Researcher: The target is a response regulator receiver from Desulfovibrionaceae: MNNVQVLLVDDEEGFSSVLSKRLSKRKINVRIATGGEMALQLLSTEQFHVVVLDVKMPGMNGMQVLKVIKQRYPQVEVILLTGHADMDNALESMTAGAFDFLLKPANTEILIYRINDAAKAAKMKMSCRETELARPA

The starting design is a 63-residue minibinder: MSDFEIFQELFRITRGYRQQPKPTAAVEEAYREEVRRFAANFEPEIRRLLLAAAEIVIEGRRQ

Here is the predicted structure of the unmutated complex.
């Protein structure tokens, strides 16, 4: 059975570890990246349905990562987490194609709902691409 | 209504539009109307920003 594949991008390892354990109990496979460069490395070598992405990180910020993801992996859905609402960032994330935008600390049950919704959208996109690309011999 | 709540609602409206399988002119206009109706609750500067964001979404999907 294929579980939802999530890449969790957050530089706060305590938060990431706790959240990863809770998601894993709900049939969600989680990989953790501590920053934007690591996230993009993992995306280049592994397949994910959903990226849960902290907006503020040292180095490459979450908006930059979002834009790269949507350009290179348009089938992957991105949920942004932010510590505070910022009008320009929220609008930019929406127009860049983010699936959702949630405040930290996110209620875990709400986040799971949003992850599952995003994964459904991602799987639909991946199914269409597989039909086009993968043809049996 | 806080800025976050405004954008949560705009995200919700926009997700509904993006879930429509075919963005016909009627679907696009329904999305504009829903955003316009929501935006009418706010100051002109905020209203202009919300409507401009909706147009960017529509244009991005046409490509």
């Amino acid at each position: 059975m294929n579980n939802v594949q999530v890449l969790l991008v957050d530089d706060e390892e305590g938060f990431s570890s706790v959240l990863s354990k809770r998601l894993s109990k709900r049939k969600i496979n989680v990989r953790i990246a501590t920053g934007g460069e690591m996230a993009l490395q993992l995306l280049s070598t592994e397949q994910f349905h959903v990226v849960v992405l902290d907006v503020k990180m040292p180095g490459m910020n979450g908006m930059q990562v979002l834009k790269v993801i949507k350009q290179r992996y348009p089938q992957v859905e991105v949920i942004l987490l932010t510590g505070h609402a910022d009008m320009d960032n929220a609008l930019e994330s929406m127009t860049a194609g983010a699936f959702d935008f949630l405040l930290k600390p996110a209620n875990t049950e709400i986040l799971i709902y949003r992850i599952n919704d995003a994964a459904k959208a991602a799987k639909m996109k991946m199914s269409c691409r597989e039909t086009e690309l993968a043809r049996p011999a | 209504m806080s800025d976050f709540e405004i954008f949560q609602e705009l995200f919700r409206i926009t997700r509904g539009y993006r879930q429509q399988p075919k963005p016909t002119a009627a679907v696009e206009e329904a999305y504009r109307e829903e955003v316009r109706r929501f935006a009418a609750n706010f100051e002109p500067e905020i209203r202009r920003l919300l409507l401009a964001a909706a147009e960017i979404v529509i244009e991005g999907r046409r490509q």

How does it sit on the target?

Modeller: Its first helix lies across the target's helical residues M87, A90 and M94 and the neighbouring loop and strand, from A98 to L103. Its third helix rests I56 and V57 against target T95. All structures and binding effects here are computed predictions, not experimental measurements.

Researcher: Binder F7, in the first helix, touches target M87 and A90. What does F7N do?

Modeller: Predicted affinity is about the same, so the start remains the running best. N7 keeps A90 and trades M87 for target F101, and those changes may roughly cancel.

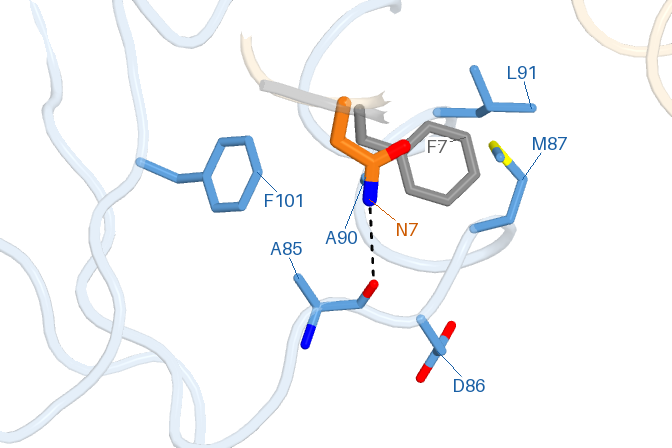
F7N, with the old side chain gray, the new one orange, and target residues including M87, A90 and F101 blue. The close-ups each come from a single predicted structure, whose polar contacts are dashed; the description keeps to bonds found in a majority of the models.

Researcher: And F7L, replacing that same ring?

Modeller: That is a large predicted gain and becomes the running best. L7 keeps target M87 and A90 and adds L91 and F101, while binder D3 now meets M87. A branched hydrophobic side chain probably fits this patch better than a flat ring or a polar amide.

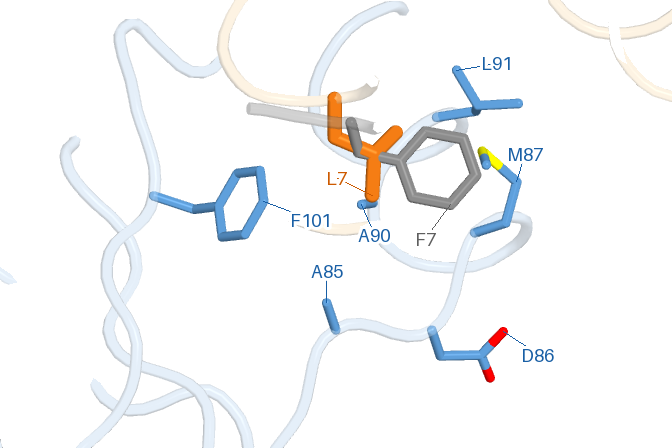
F7L among target M87, A90, L91 and F101.

Researcher: With L7 carried forward, what about F11Y? F11 lies against target M94 and A98 through F101.

Modeller: The design is less likely to bind, by the model. Y11 retains those contacts and adds hydrogen bonds to the target backbone at A90 and M94. These may not repay the cost of taking the hydroxyl out of water.

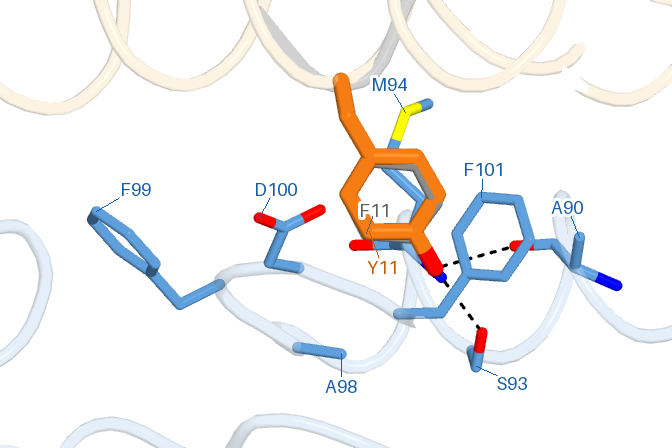
F11Y with target A90, M94 and A98 through F101.

Researcher: Suppose that phenylalanine becomes leucine, F11L?

Modeller: Predicted affinity decreases sharply. L11 no longer reaches target A98, although binder F4 picks up target L102. Leucine presumably fills this broad site less completely than the ring.

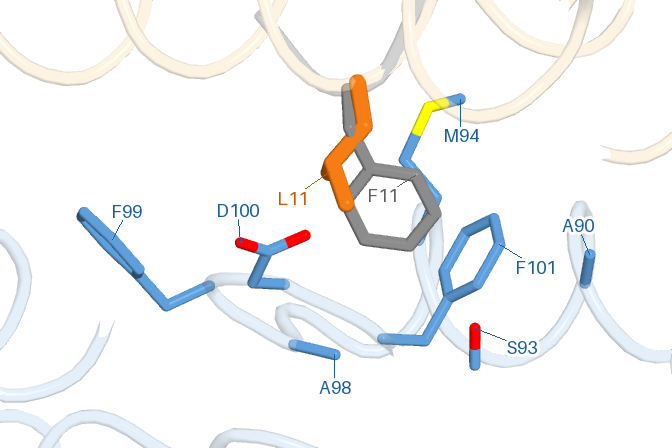
F11L beside target M94 and A98 through F101.

Researcher: Binder R15 leans on target F99, hydrogen-bonds to its backbone and forms a salt bridge with D100. How does R15K fare?

Modeller: It brings a large predicted loss. K15 keeps only the backbone bond, and other contacts shift, with binder L7 leaving target L91 and binder Q8 losing its bond to D100. Charge alone seems insufficient without arginine's reach and flat guanidinium group.

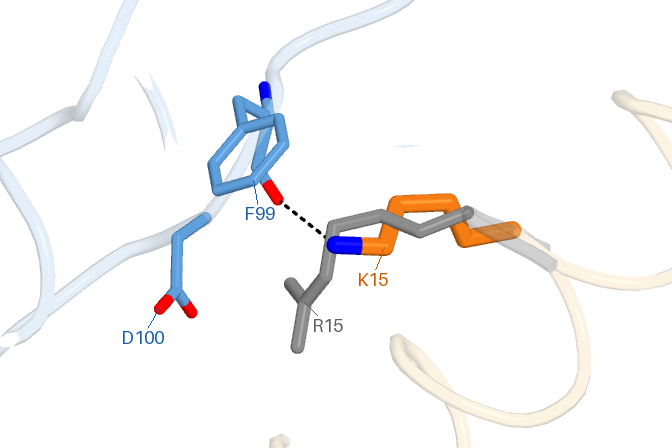
R15K next to target F99 and D100.

Researcher: Further along the first helix, R18 hydrogen-bonds to the backbone of target M94 and T95. What happens with R18I?

Modeller: By the model, this design is far less likely to bind, and it has no reliable placement on the target. Isoleucine's side chain cannot donate hydrogen bonds, so an anchor is probably lost.

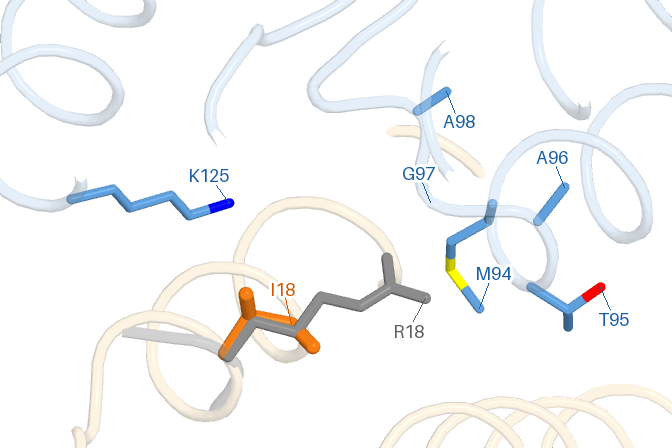
R18I laid onto the earlier design's pose, near target M94, T95 and G97.

Researcher: In the third helix, V57 touches target T95. What about V57L?

Modeller: Predicted affinity decreases greatly. No dependable bound arrangement emerges, so contacts cannot explain it, though the longer side chain may crowd the target helix.

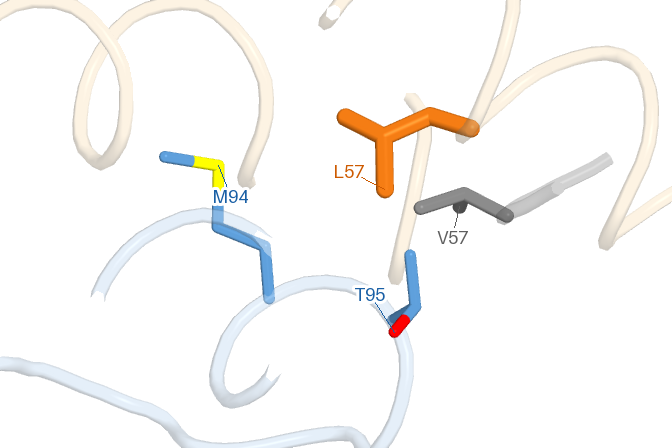
V57L with target M94 and T95.

Researcher: Near the binder's N-terminus, D3 rests on target M87. How does D3F compare?

Modeller: It is a predicted loss. F3 still touches M87 and gains no other partner. The contacts leave the decline unexplained.

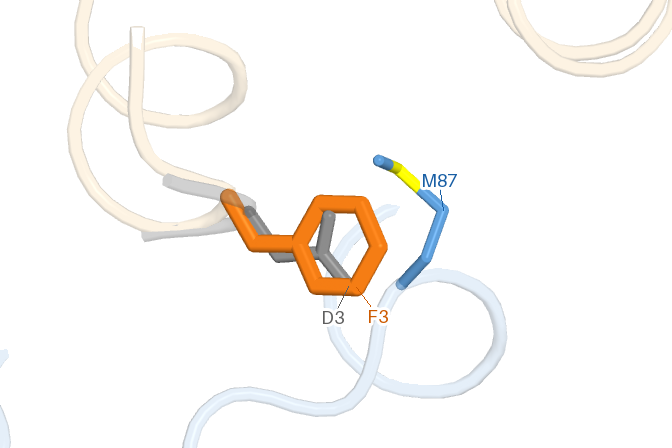
D3F beside target M87.

Researcher: Binder Q8 hydrogen-bonds to target D100, R114 and the F101 backbone. What does Q8R give?

Modeller: Predicted affinity decreases. R8 keeps the backbone bond and forms a salt bridge with D100, but binder R15 loses its own bridge there. The new charge also sits near target R114, so competition and repulsion plausibly outweigh the new pairing.

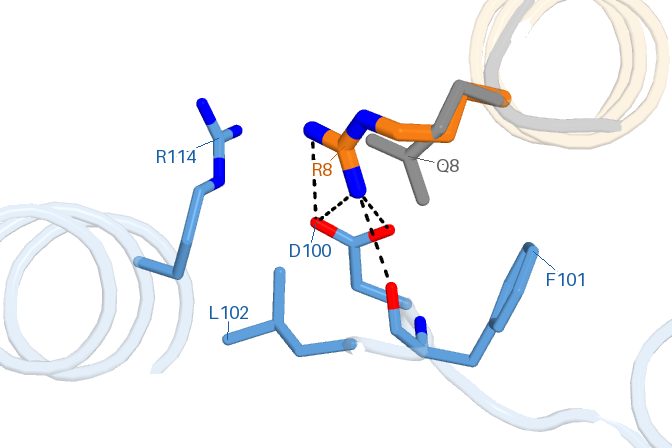
Q8R among target D100, F101 and R114.

Researcher: Binder T14 sits against target M94. And if the substitution is T14F?

Modeller: The predicted loss is large. F14 still meets M94, but binder D3 loses target M87, and L7 shifts from target L91 toward A85 and D86. The bulky ring may push the first helix out of position.

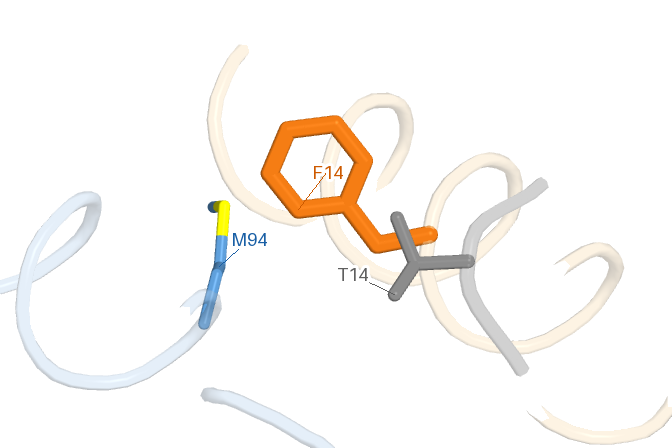
T14F next to target M94.

Researcher: Binder F4 contacts target A85, F101 and L103. What comes of F4E?

Modeller: This design is far more likely to bind, by the model, and becomes the running best. E4 keeps F101 and L103 but leaves A85, while binder Q8 settles against F101 and gives up its bond to D100. Removing the ring may let the helix seat better, though the contacts do not clearly account for so large a change.

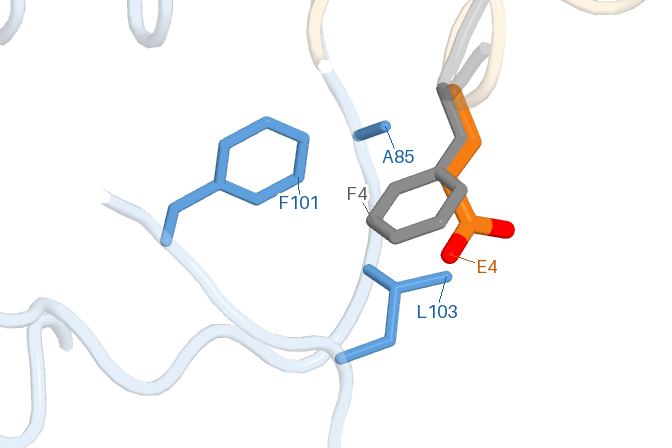
F4E with target A85, F101 and L103.

Researcher: Now carrying E4 and L7, the binder has R18 bonded to the backbone of target M94. What about R18S?

Modeller: Predicted affinity decreases steeply, and the model cannot place the binder with confidence. Serine can hydrogen-bond but is probably too short to span the gap.

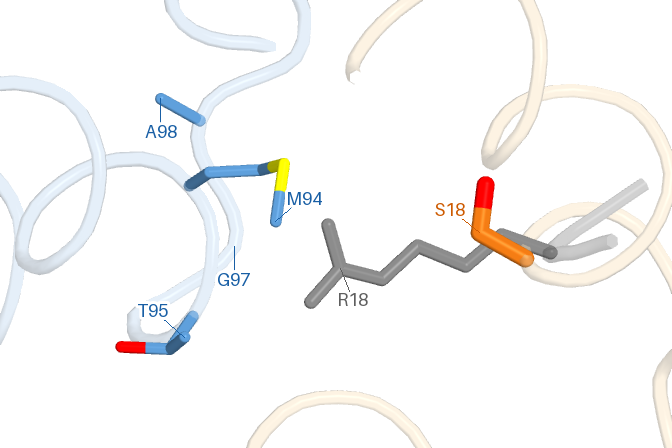
R18S laid onto the earlier design's pose, near target M94, T95 and G97.

Researcher: Back at F11, which covers target M94 and A98 through F101, how does F11N do?

Modeller: It gives a large predicted loss, with no trustworthy complex. A small polar amide likely cannot replace the ring's broad hydrophobic surface.

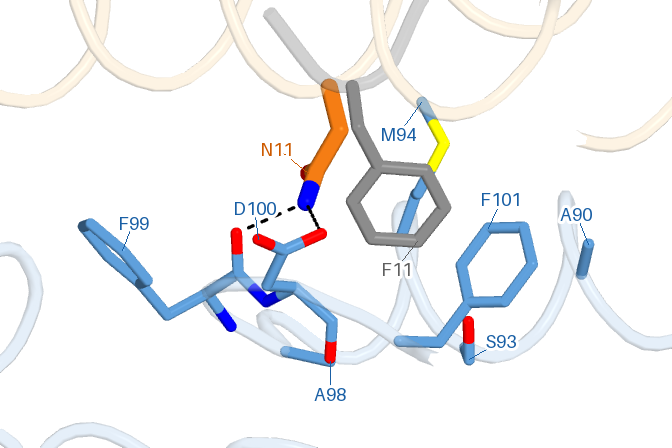
F11N among target M94 and A98 through F101.

Researcher: What if the arginine bonded to target M94 becomes threonine, R18T?

Modeller: The design is much less likely to bind, by the model, and its position is uncertain. Like serine, threonine presumably holds its hydroxyl too far from the target backbone.

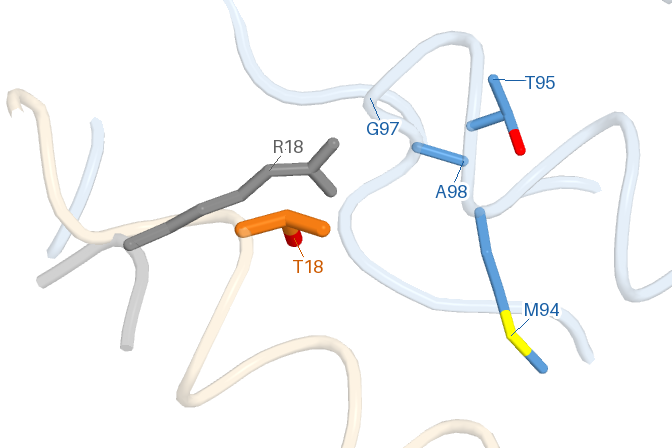
R18T with target M94, T95, G97 and A98.

Researcher: Binder L10 also touches target M94. What does L10M change?

Modeller: Predicted affinity increases, making this the running best. M10 stays on M94, while binder I6 gains target M87 and binder L50 gains target L91. The flexible, unbranched side chain may let both helices settle closer.

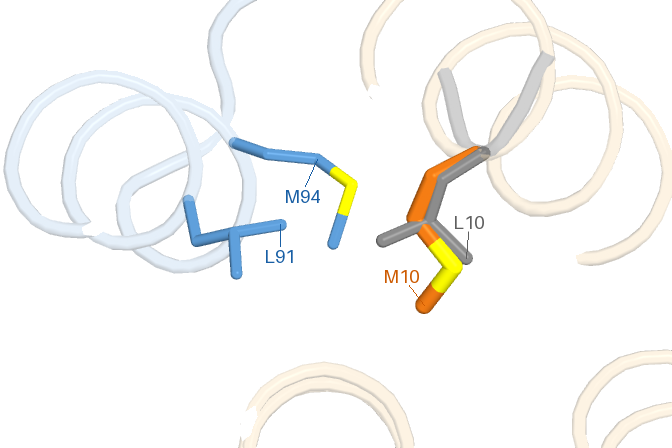
L10M near target L91 and M94.

Researcher: With M10 kept too, consider A53L in the third helix, where A53 meets target L91.

Modeller: The result is a large predicted loss. No convincing bound structure appears, and a reasonable guess is that the space fits a methyl group but not leucine.

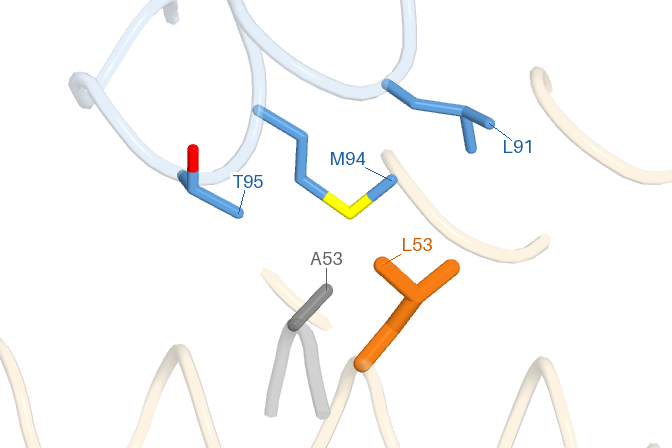
A53L with target L91, M94 and T95.

Researcher: How about T14I, replacing the threonine against target M94?

Modeller: Predicted affinity decreases greatly. I14 keeps that contact and binder L7 also reaches M94, so the contacts offer no clear cause. Since phenylalanine also fares poorly, the position may need threonine's small size or its hydroxyl.

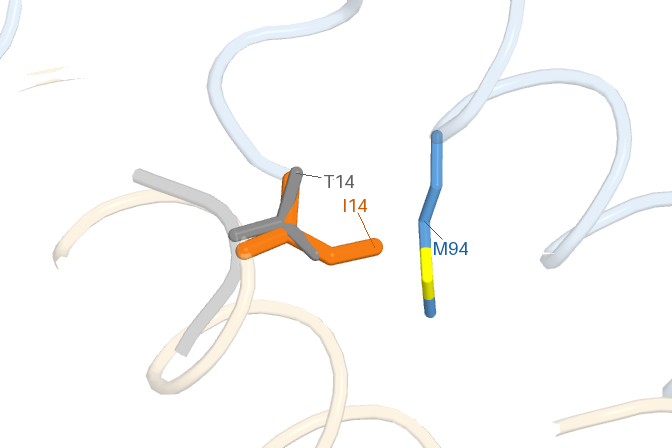
T14I beside target M94.

Researcher: Returning to V57, which rests on target T95, what does V57Y do?

Modeller: It makes the design less likely to bind, by the model. Y57 only grazes M94 and T95. Binder R18 loses its backbone bonds to both and instead pairs with target E77, near the positive K70 and K125. As with leucine, extra bulk may disturb this end of the interface.

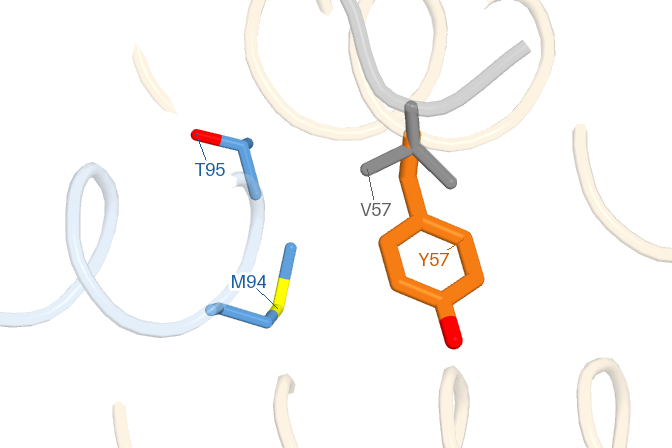
V57Y next to target M94 and T95.

Researcher: In the running best, R18 bonds to the backbone of target M94 and T95. What about R18W?

Modeller: That is a large predicted loss. W18 lies against target G97 and makes neither bond. Size alone apparently cannot replace hydrogen-bond donors at the end of a long, flexible chain.

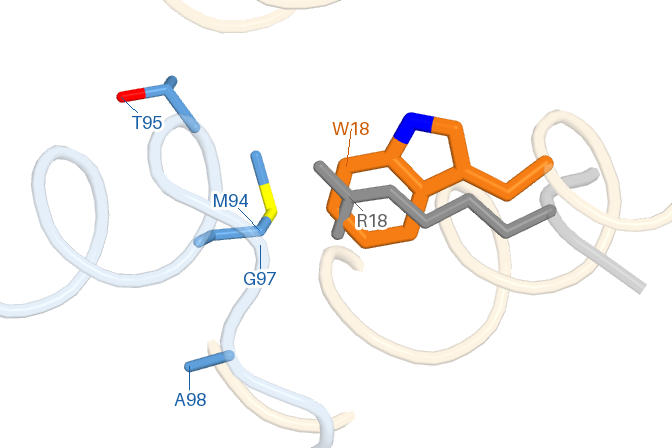
R18W with target M94, T95 and G97.

Researcher: Which design is best overall?

Modeller: The one combining F4E, F7L and L10M, which has a confidently modelled interface and a large predicted gain over the start: MSDEEILQEMFRITRGYRQQPKPTAAVEEAYREEVRRFAANFEPEIRRLLLAAAEIVIEGRRQ

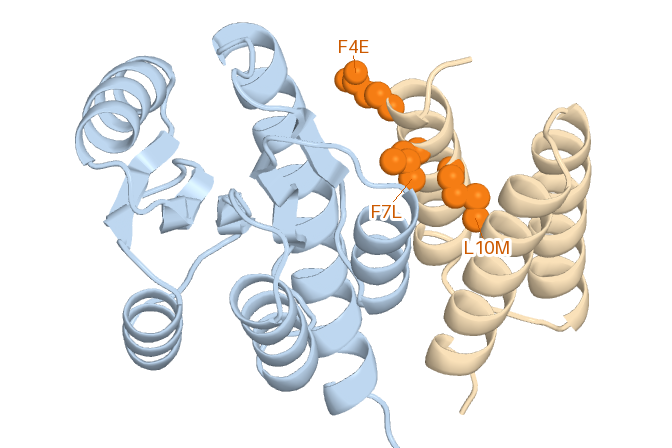
The whole final complex, with the target pale blue, the binder pale orange and the side chains that differ from the start as orange spheres.

Researcher: What does this target want from a binder?

Modeller: The predictions favor a helix with closely fitted hydrophobic side chains: leucine at 7 against target M87, A90, L91 and F101, methionine at 10 against M94, and phenylalanine at 11 across M94 and A98 through F101. Beside these, they favor polar groups that reach the target's backbone: Q8 to F101, R15 to F99 with a salt bridge to D100, and R18 to M94 and T95. Near the binder's N-terminus, D3 and E4 are preferred to phenylalanine.

They also favor keeping binder T14, A53 and V57 small where they face target M94, L91 and T95. The changes to avoid, by the model, are adding bulk at those positions, shrinking F11 or making it more polar, replacing R15 or R18, and putting a positive charge at position 8 beside target R114.